The target is a bacterial WGR domain-containing protein, or possibly one domain of it. The binding site spans a sheet and a neighboring helix, with many arginines and lysines among a few aromatic and hydrophobic side chains.

Target sequence: MICLKTAYLECRIPERNRAAFYSLIAGRDLFGLILIRHWGRIGTRGQPKLRHRYTSESELMKDFQRVLKKRLRHRYRVRRSLNHEANHSNLNPYPGNSISEHRC

Starting minibinder, 89 residues: SKYKEIHGKFQKLFDDLEDRWMDDPEQVVKDVIKEAKKIIKEVEELKKESGTATAKLTVTKKDGKYYIYIYVYMNDNNNFYFIYEFIYM

In silico complex, binder last:
């Protein structure tokens, strides 16, 4: 699978016994455009991945941003992200820019 | 379009699951199954109007875990389709 954009987030609220992760992947596999949502309690395998297929890259990225924005409003914080668009850096990140070799 | 509306309903359904799964997991699973059945009926009605649409819900409970499979395929002039698959425990 080729990743177009990814975000890994965590939400920790000790007074509510909340330690949650959220993984969000927008990419392309053998069957086309896909959004993958994966969440759960930190330290566990979590829930199985939800897979949503799209025929339009713009619709995929709209949903990616919608879901990301909602998690940020629910006190999640981004821990890792990957963006194939060079919005601030073209810095030869060979793993991140080698689409054929990149593993999400 | 009707296809976008159904897509939005499934998105809201899974947003609610993600919001509630730590607080009341047994009830949220029951709510998800109930609401998914309603949305699937909408897909069946859409099938009658033309275009390609199908949906399937499978629920299995094994070793105290719920295995919920939702498959939805909808295709119109906009070529919208989606497939959902998840297991809840």
């Amino acid at each position: 699978m080729i990743c177009l954009k990814t975000a890994y987030l965590e939400c920790r609220i000790p007074e509510r016994n909340r330690a949650a992760f959220y993984s969000l992947i927008a990419g392309r596999d053998l069957f086309g455009l896909i959004l993958i949502r994966h969440w759960g309690r930190i330290g566990t395998r979590g829930q199985p991945k939800l897979r949503h297929r799209y025929t339009s890259e713009s619709e995929l990225m709209k949903d990616f941003q919608r879901v990301l924005k909602k998690r940020l409003r629910h006190r999640y914080r981004v821990r890792r992200s990957l963006n194939h668009e060079a919005n601030h850096s073209n810095l030869n990140p060979y793993p991140g820019n080698s689409i054929s070799e990149h593993r999400c | 379009s009707k296809y976008k509306e159904i897509h939005g309903k499934f998105q809201k359904l899974f947003d609610d699951l993600e919001d509630r799964w730590m607080d009341d997991p047994e009830q949220v699973v029951k709510d998800v199954i109930k609401e998914a059945k309603k949305i699937i009926k909408e897909v069946e009605e859409l099938k009658k109007e033309s275009g390609t649409a199908t949906a399937k819900l499978t629920v299995t409970k094994k070793d105290g875990k719920y295995y919920i499979y939702i498959y939805v395929y909808m295709n119109d002039n906009n070529n919208f389709y989606f497939i959902y698959e998840f297991i809840y425990m």

The binder meets this site with its first helix and third strand. Every structure and outcome here is computed rather than measured, and may be mistaken. Each candidate is made from the current lead, initially the starting design, and compared with it.

Q: Should I prioritize F to L at position 14 with D to V at position 19?

A: No, predicted binding falls. Both swaps sit in the binder's first helix. Leucine still touches target L50, but valine cannot keep aspartate's salt bridges to target K70 and R71, a plausible cost.

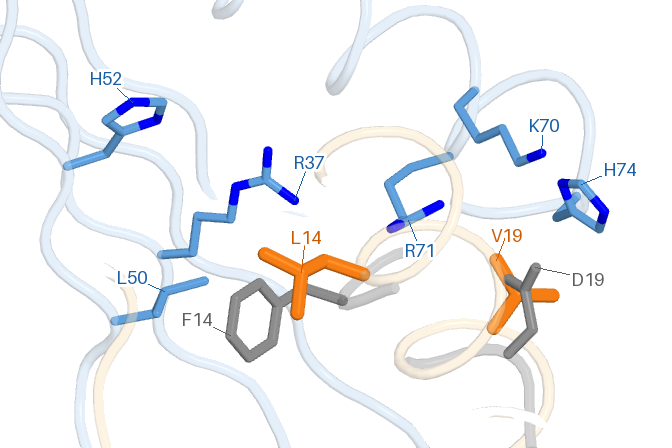
Swaps at binder positions 14 (F to L) and 19 (D to V) near target L50, K70 and R71, with old side chains gray, new ones orange and target residues blue. The close-ups each come from a single predicted structure, whose polar contacts are dashed; a bond that most other predictions lack is treated as absent in the text.

Q: Does D to E at position 15 with D to Y at position 19 improve or worsen binding?

A: It worsens it, in the model. The longer acid at 15 keeps its salt bridges to target R37, R66 and K70. Tyrosine rests against target R18, H74 and Y76, which perhaps fails to repay the lost charge pairing with K70 and R71.

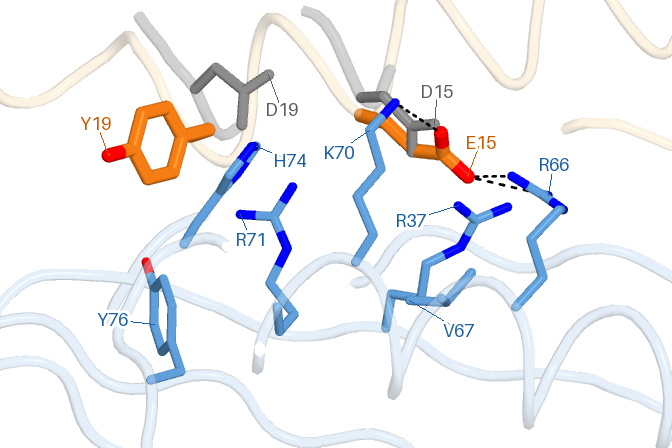
Swaps at positions 15 (D to E) and 19 (D to Y), with target R37, R66, K70 and R71.

Q: Would F to Y at position 14 with F to V at position 86 change binding?

A: Yes, it is predicted to be much weaker, with no reliable placement of the binder. Both phenylalanines, one from the helix and one from the third strand, lay against target L50. Adding a hydroxyl to one and shrinking the other may spoil that greasy patch.

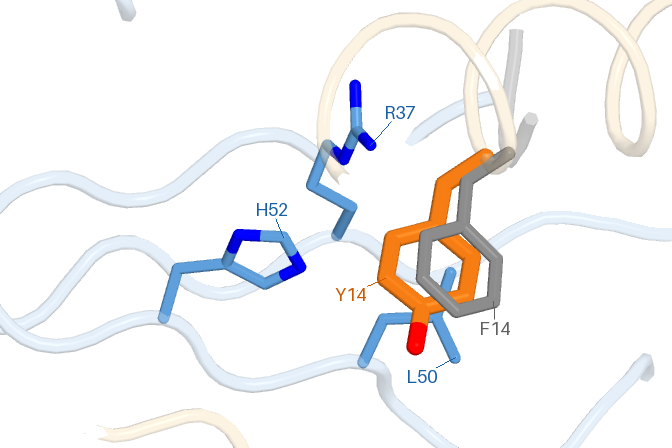
F to Y at position 14, with target R37, L50 and H52.

Q: Should I favor W to E at position 21 with I to V at position 87?

A: No, expected binding drops. Glutamate pairs with target R18, but gives up tryptophan's broad contact with target W39, G40 and R41. In the strand, the smaller valine only grazes target P48. Lost packing seems to outweigh the added charge.

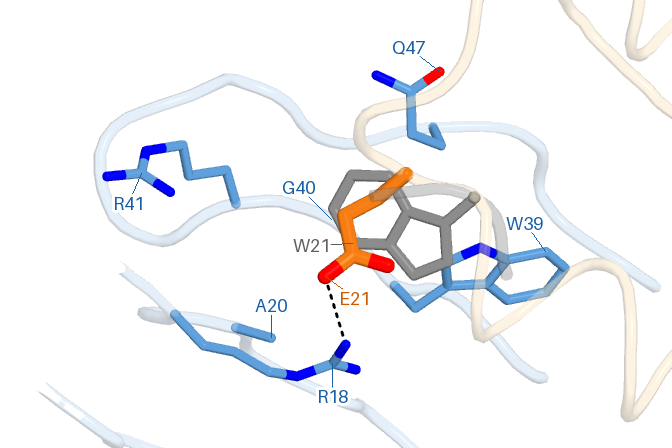
W to E at position 21, with target R18, W39, G40 and R41.

Q: Does F to Y at position 14 with F to H at position 82 help or hurt?

A: It hurts badly, and the predicted complex becomes uncertain. Binder F82 only brushed target H52 and R53, so suspicion falls on the tyrosine beside target L50, though histidine could also unsettle the binder's strand.

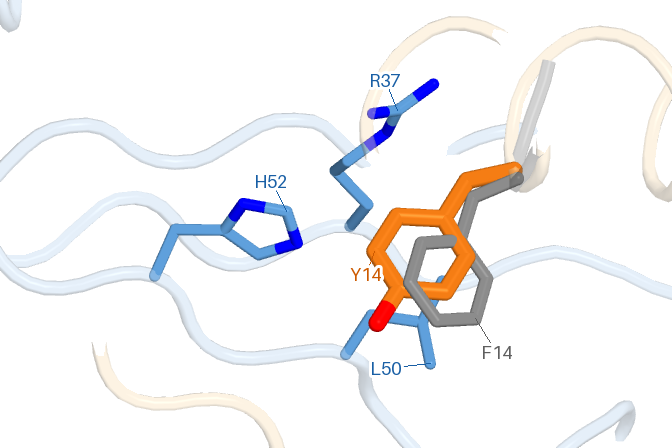
F to Y at position 14, beside target L50 and H52.

Q: Would E to Y at position 18 with N to L at position 79 bind any differently?

A: Yes, far more weakly by prediction, without a dependable pose. Binder E18 paired with target R37, hydrogen bonded to target Y22 and lay against W39. Losing that network seems more important than changing a loop residue that hardly reached target T55.

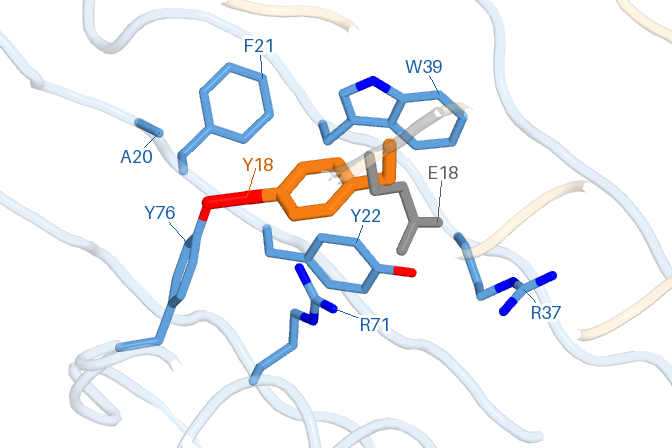
E to Y at position 18, with target Y22, R37 and W39.

Q: Should I prioritize L to E at position 17 with E to Q at position 85?

A: No, modelled binding falls sharply. Position 17 loses its hydrophobic contact with target W39. Neutral glutamine at 85 touches target P48 but forfeits the salt bridge to R51. Either loss could matter.

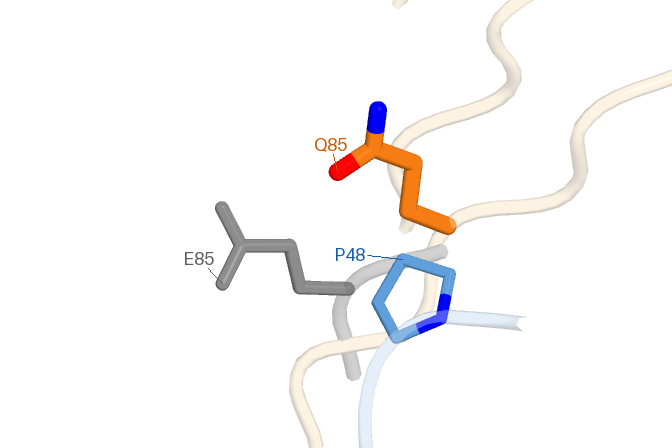
E to Q at position 85 near target P48, with the old binder laid onto the new pose.

Q: Does F to Y at position 14 with E to P at position 18 improve or worsen binding?

A: It worsens predicted binding. Tyrosine stays against target L50, so it can fit there. Proline touches target Y22, W39 and R71, but lacks glutamate's hydrogen bond and salt bridge, and may strain the helix. The contacts do not explain why this pair fares less badly than the earlier ones with tyrosine at 14.

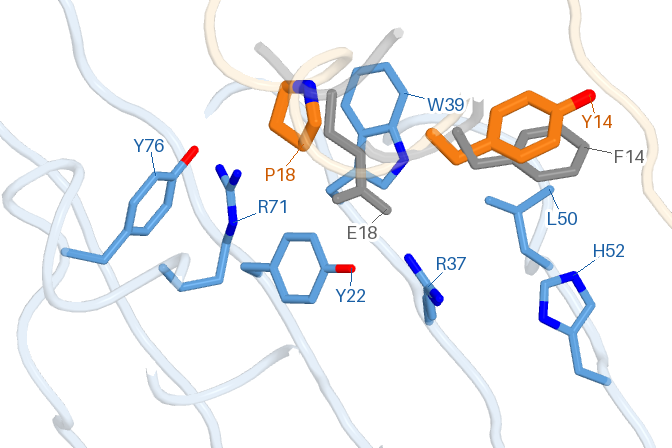
Swaps at positions 14 (F to Y) and 18 (E to P), with target Y22, R37, W39 and L50.

Q: Would L to W at position 17 with W to M at position 21 alter binding?

A: Yes, it is computed to be much weaker. The new tryptophan scarcely reaches target W39, while methionine keeps W39 but loses G40 and R41. Moving the big ring one helical turn apparently does not preserve the fit.

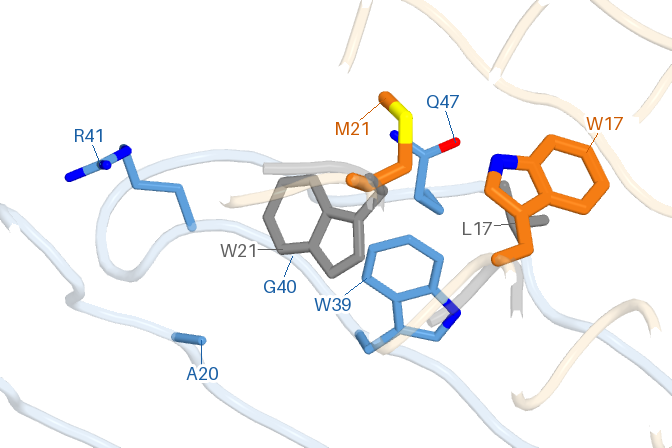
Swaps at positions 17 (L to W) and 21 (W to M), with target W39, G40 and R41.

Q: Should I choose F to N at position 14 with W to N at position 21?

A: No, predicted binding plunges and no trustworthy pose emerges. Small polar amides are probably poor substitutes for the rings that covered target L50 and W39.

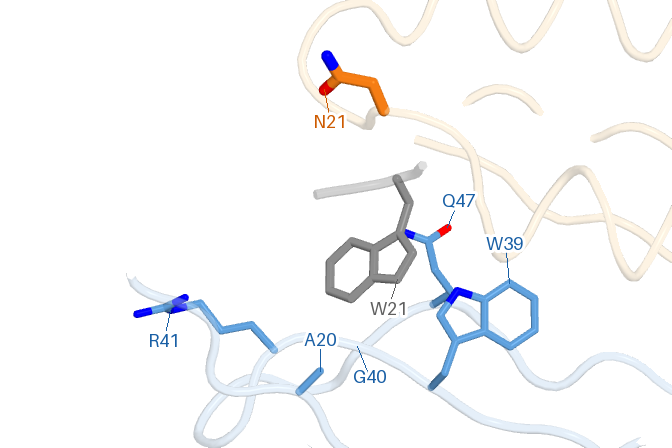
W to N at position 21, with target W39, G40 and R41.

Q: Does M to E at position 22 with K to Y at position 65 help or hurt?

A: It helps, in the model, and this candidate becomes the current lead. Methionine merely leaned on target R18, whereas glutamate forms a salt bridge with it. Position 65, in the second strand, has no lasting target contact either way. The charge pair is the likelier cause, though it is not tested alone.

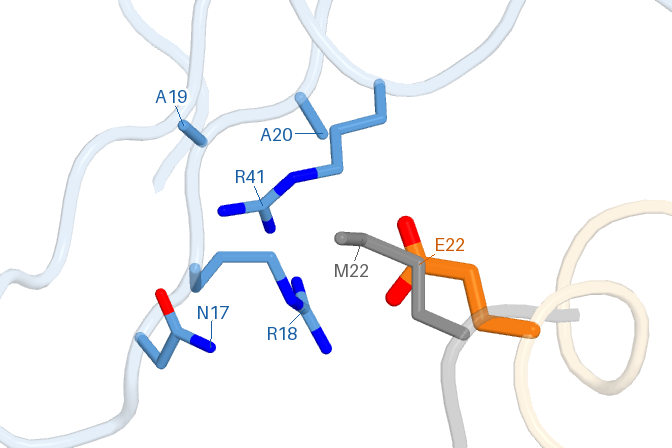
M to E at position 22, with target R18, A20 and R41.

Q: Would I to Q at position 83 with Y to E at position 84 change binding?

A: Yes, it is expected to weaken greatly, leaving the pose unresolved. In the current lead, binder I83 pairs backbone to backbone with target R53, and binder Y84 covers target L50 and hydrogen bonds to H52. Removing that ring may loosen the strand.

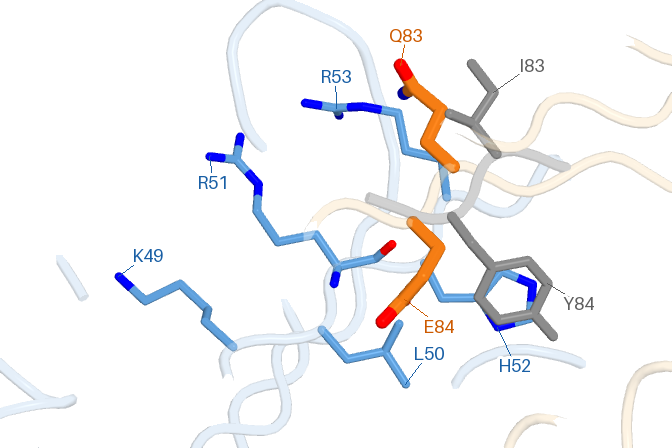
Swaps at positions 83 (I to Q) and 84 (Y to E) near target L50, H52 and R53, with the variant laid onto the earlier design's pose.

Q: Should I prioritize E to K at position 18 with I to Q at position 83?

A: No, predicted binding falls steeply, with no convincing complex. Lysine would put a positive charge beside target R37, a likely repulsion. Glutamine's share, next to target R53, cannot be separated out.

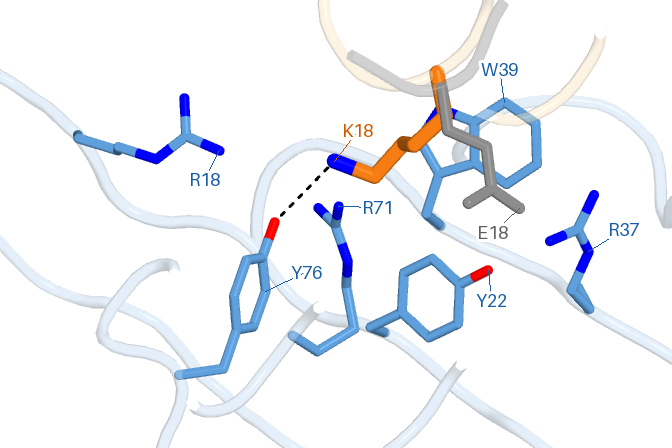
E to K at position 18, with target Y22, R37 and W39.

Q: Does D to R at position 15 with E to D at position 18 improve or worsen binding?

A: It greatly worsens modelled binding, and the placement is unreliable. Arginine would face target R37 and R66, the former aspartate's partners. The shorter acid at 18 may also fall short of target Y22.

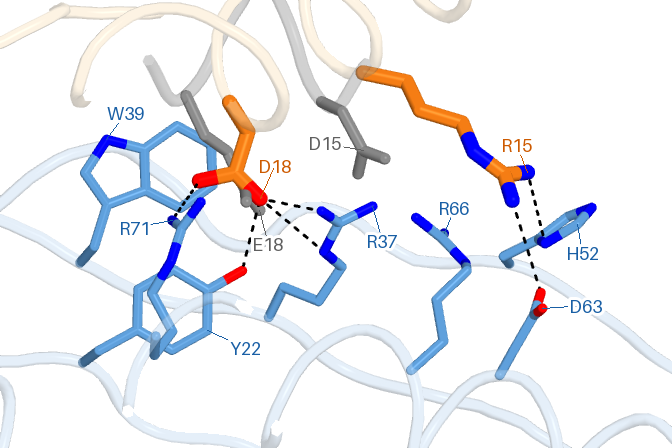
Swaps at positions 15 (D to R) and 18 (E to D), with target Y22, R37 and R66.

Q: Would E to K at position 49 with I to E at position 83 bind any differently?

A: Yes, more strongly by prediction, so it becomes the current lead, keeping E22 and Y65. Glutamate preserves isoleucine's backbone pairing and packing with target R53 and adds a salt bridge to it. That probably drives the gain, although an indirect effect from position 49, in the second helix and without steady target contact, remains possible.

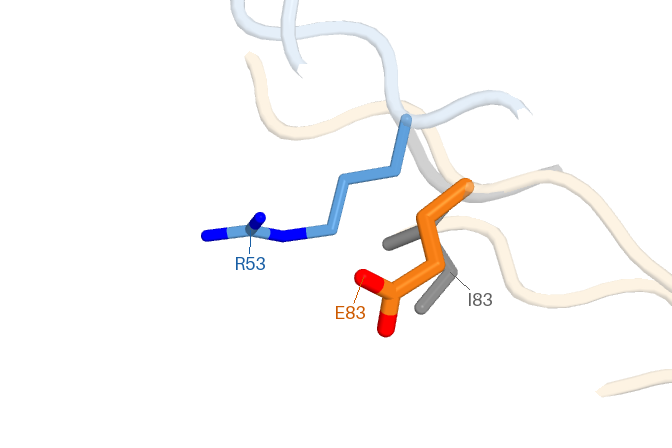
I to E at position 83, with target R53.

Q: Should I favor E to K at position 22 with F to Y at position 80?

A: No, expected binding drops a long way. Lysine replaces the salt bridge with a like charge near target R16 and R18. The loop swap at 80 loses only a glancing touch on target T55, so repulsion is the likelier explanation.

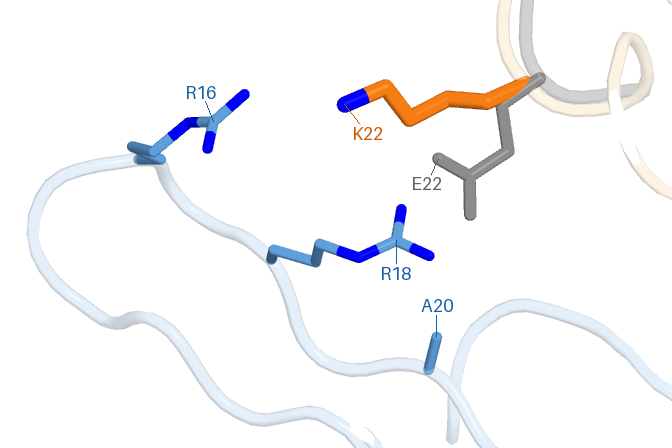
E to K at position 22, with target R16 and R18.

Q: Does E to R at position 18 with E to F at position 22 help or hurt?

A: It hurts severely in the prediction, which finds no settled pose. The acids that paired with target R37 and R18 both go, and the new arginine would probably repel R37.

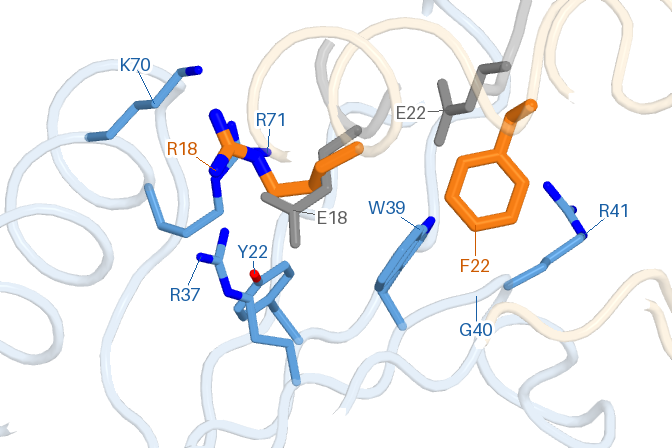
Swaps at positions 18 (E to R) and 22 (E to F) near target Y22, R37 and W39, with the variant laid onto the earlier design's pose.

Q: Would E to R at position 22 with Y to I at position 81 alter binding?

A: Yes, it is predicted to be far weaker. Arginine brings a like charge to target R18. Position 81 leaves target T55 as the strand slips, taking over the backbone pairing with target R53 while binder E83 moves to target R51. Both the repulsion and the slip may contribute.

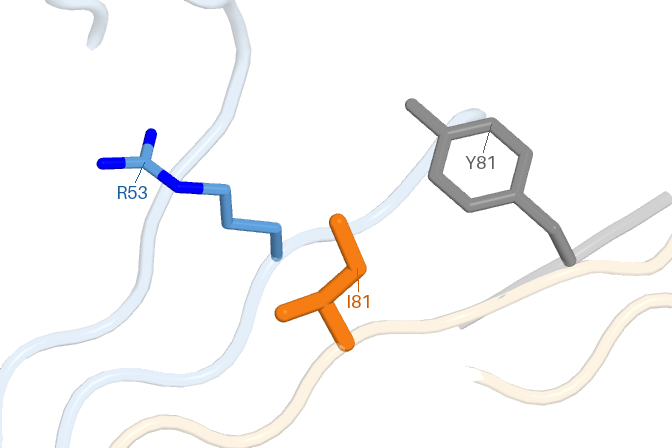
Y to I at position 81 near target R53, with the old binder laid onto the new pose.

The best design carries M to E at position 22, E to K at position 49, K to Y at position 65 and I to E at position 83. It is predicted to bind far better than the start, with a confidently modelled interface.

Final sequence: SKYKEIHGKFQKLFDDLEDRWEDDPEQVVKDVIKEAKKIIKEVEELKKKSGTATAKLTVTKKDGYYYIYIYVYMNDNNNFYFEYEFIYM

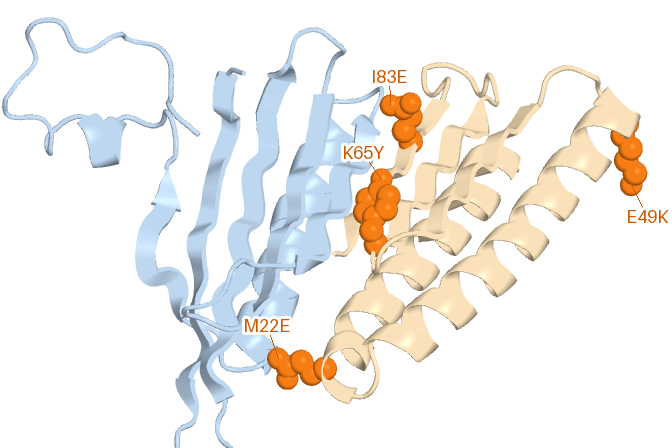
The final complex, with the target pale blue, the binder pale orange and side chains that differ from the start as orange spheres.

For this target, the predictions favor acids placed against its positive charges. On the binder's helix, that means D15 facing target R37 and R66, E18 facing R37 and Y22, D19 facing K70 and R71, and E22 facing R18. On the binder's strand, E83 and E85 meet target R53 and R51 while pairing backbone to backbone with them.

Between those charges, the predictions favor hydrophobic and aromatic side chains: binder F14, Y84 and F86 around target L50, and binder L17 and W21 against target W39. Since swaps came in pairs, each assignment is an inference, but the pattern argues against positive charges at binder positions 15, 18 and 22, against trading the packing residues for acids or small polar groups, and against shifting the strand's register.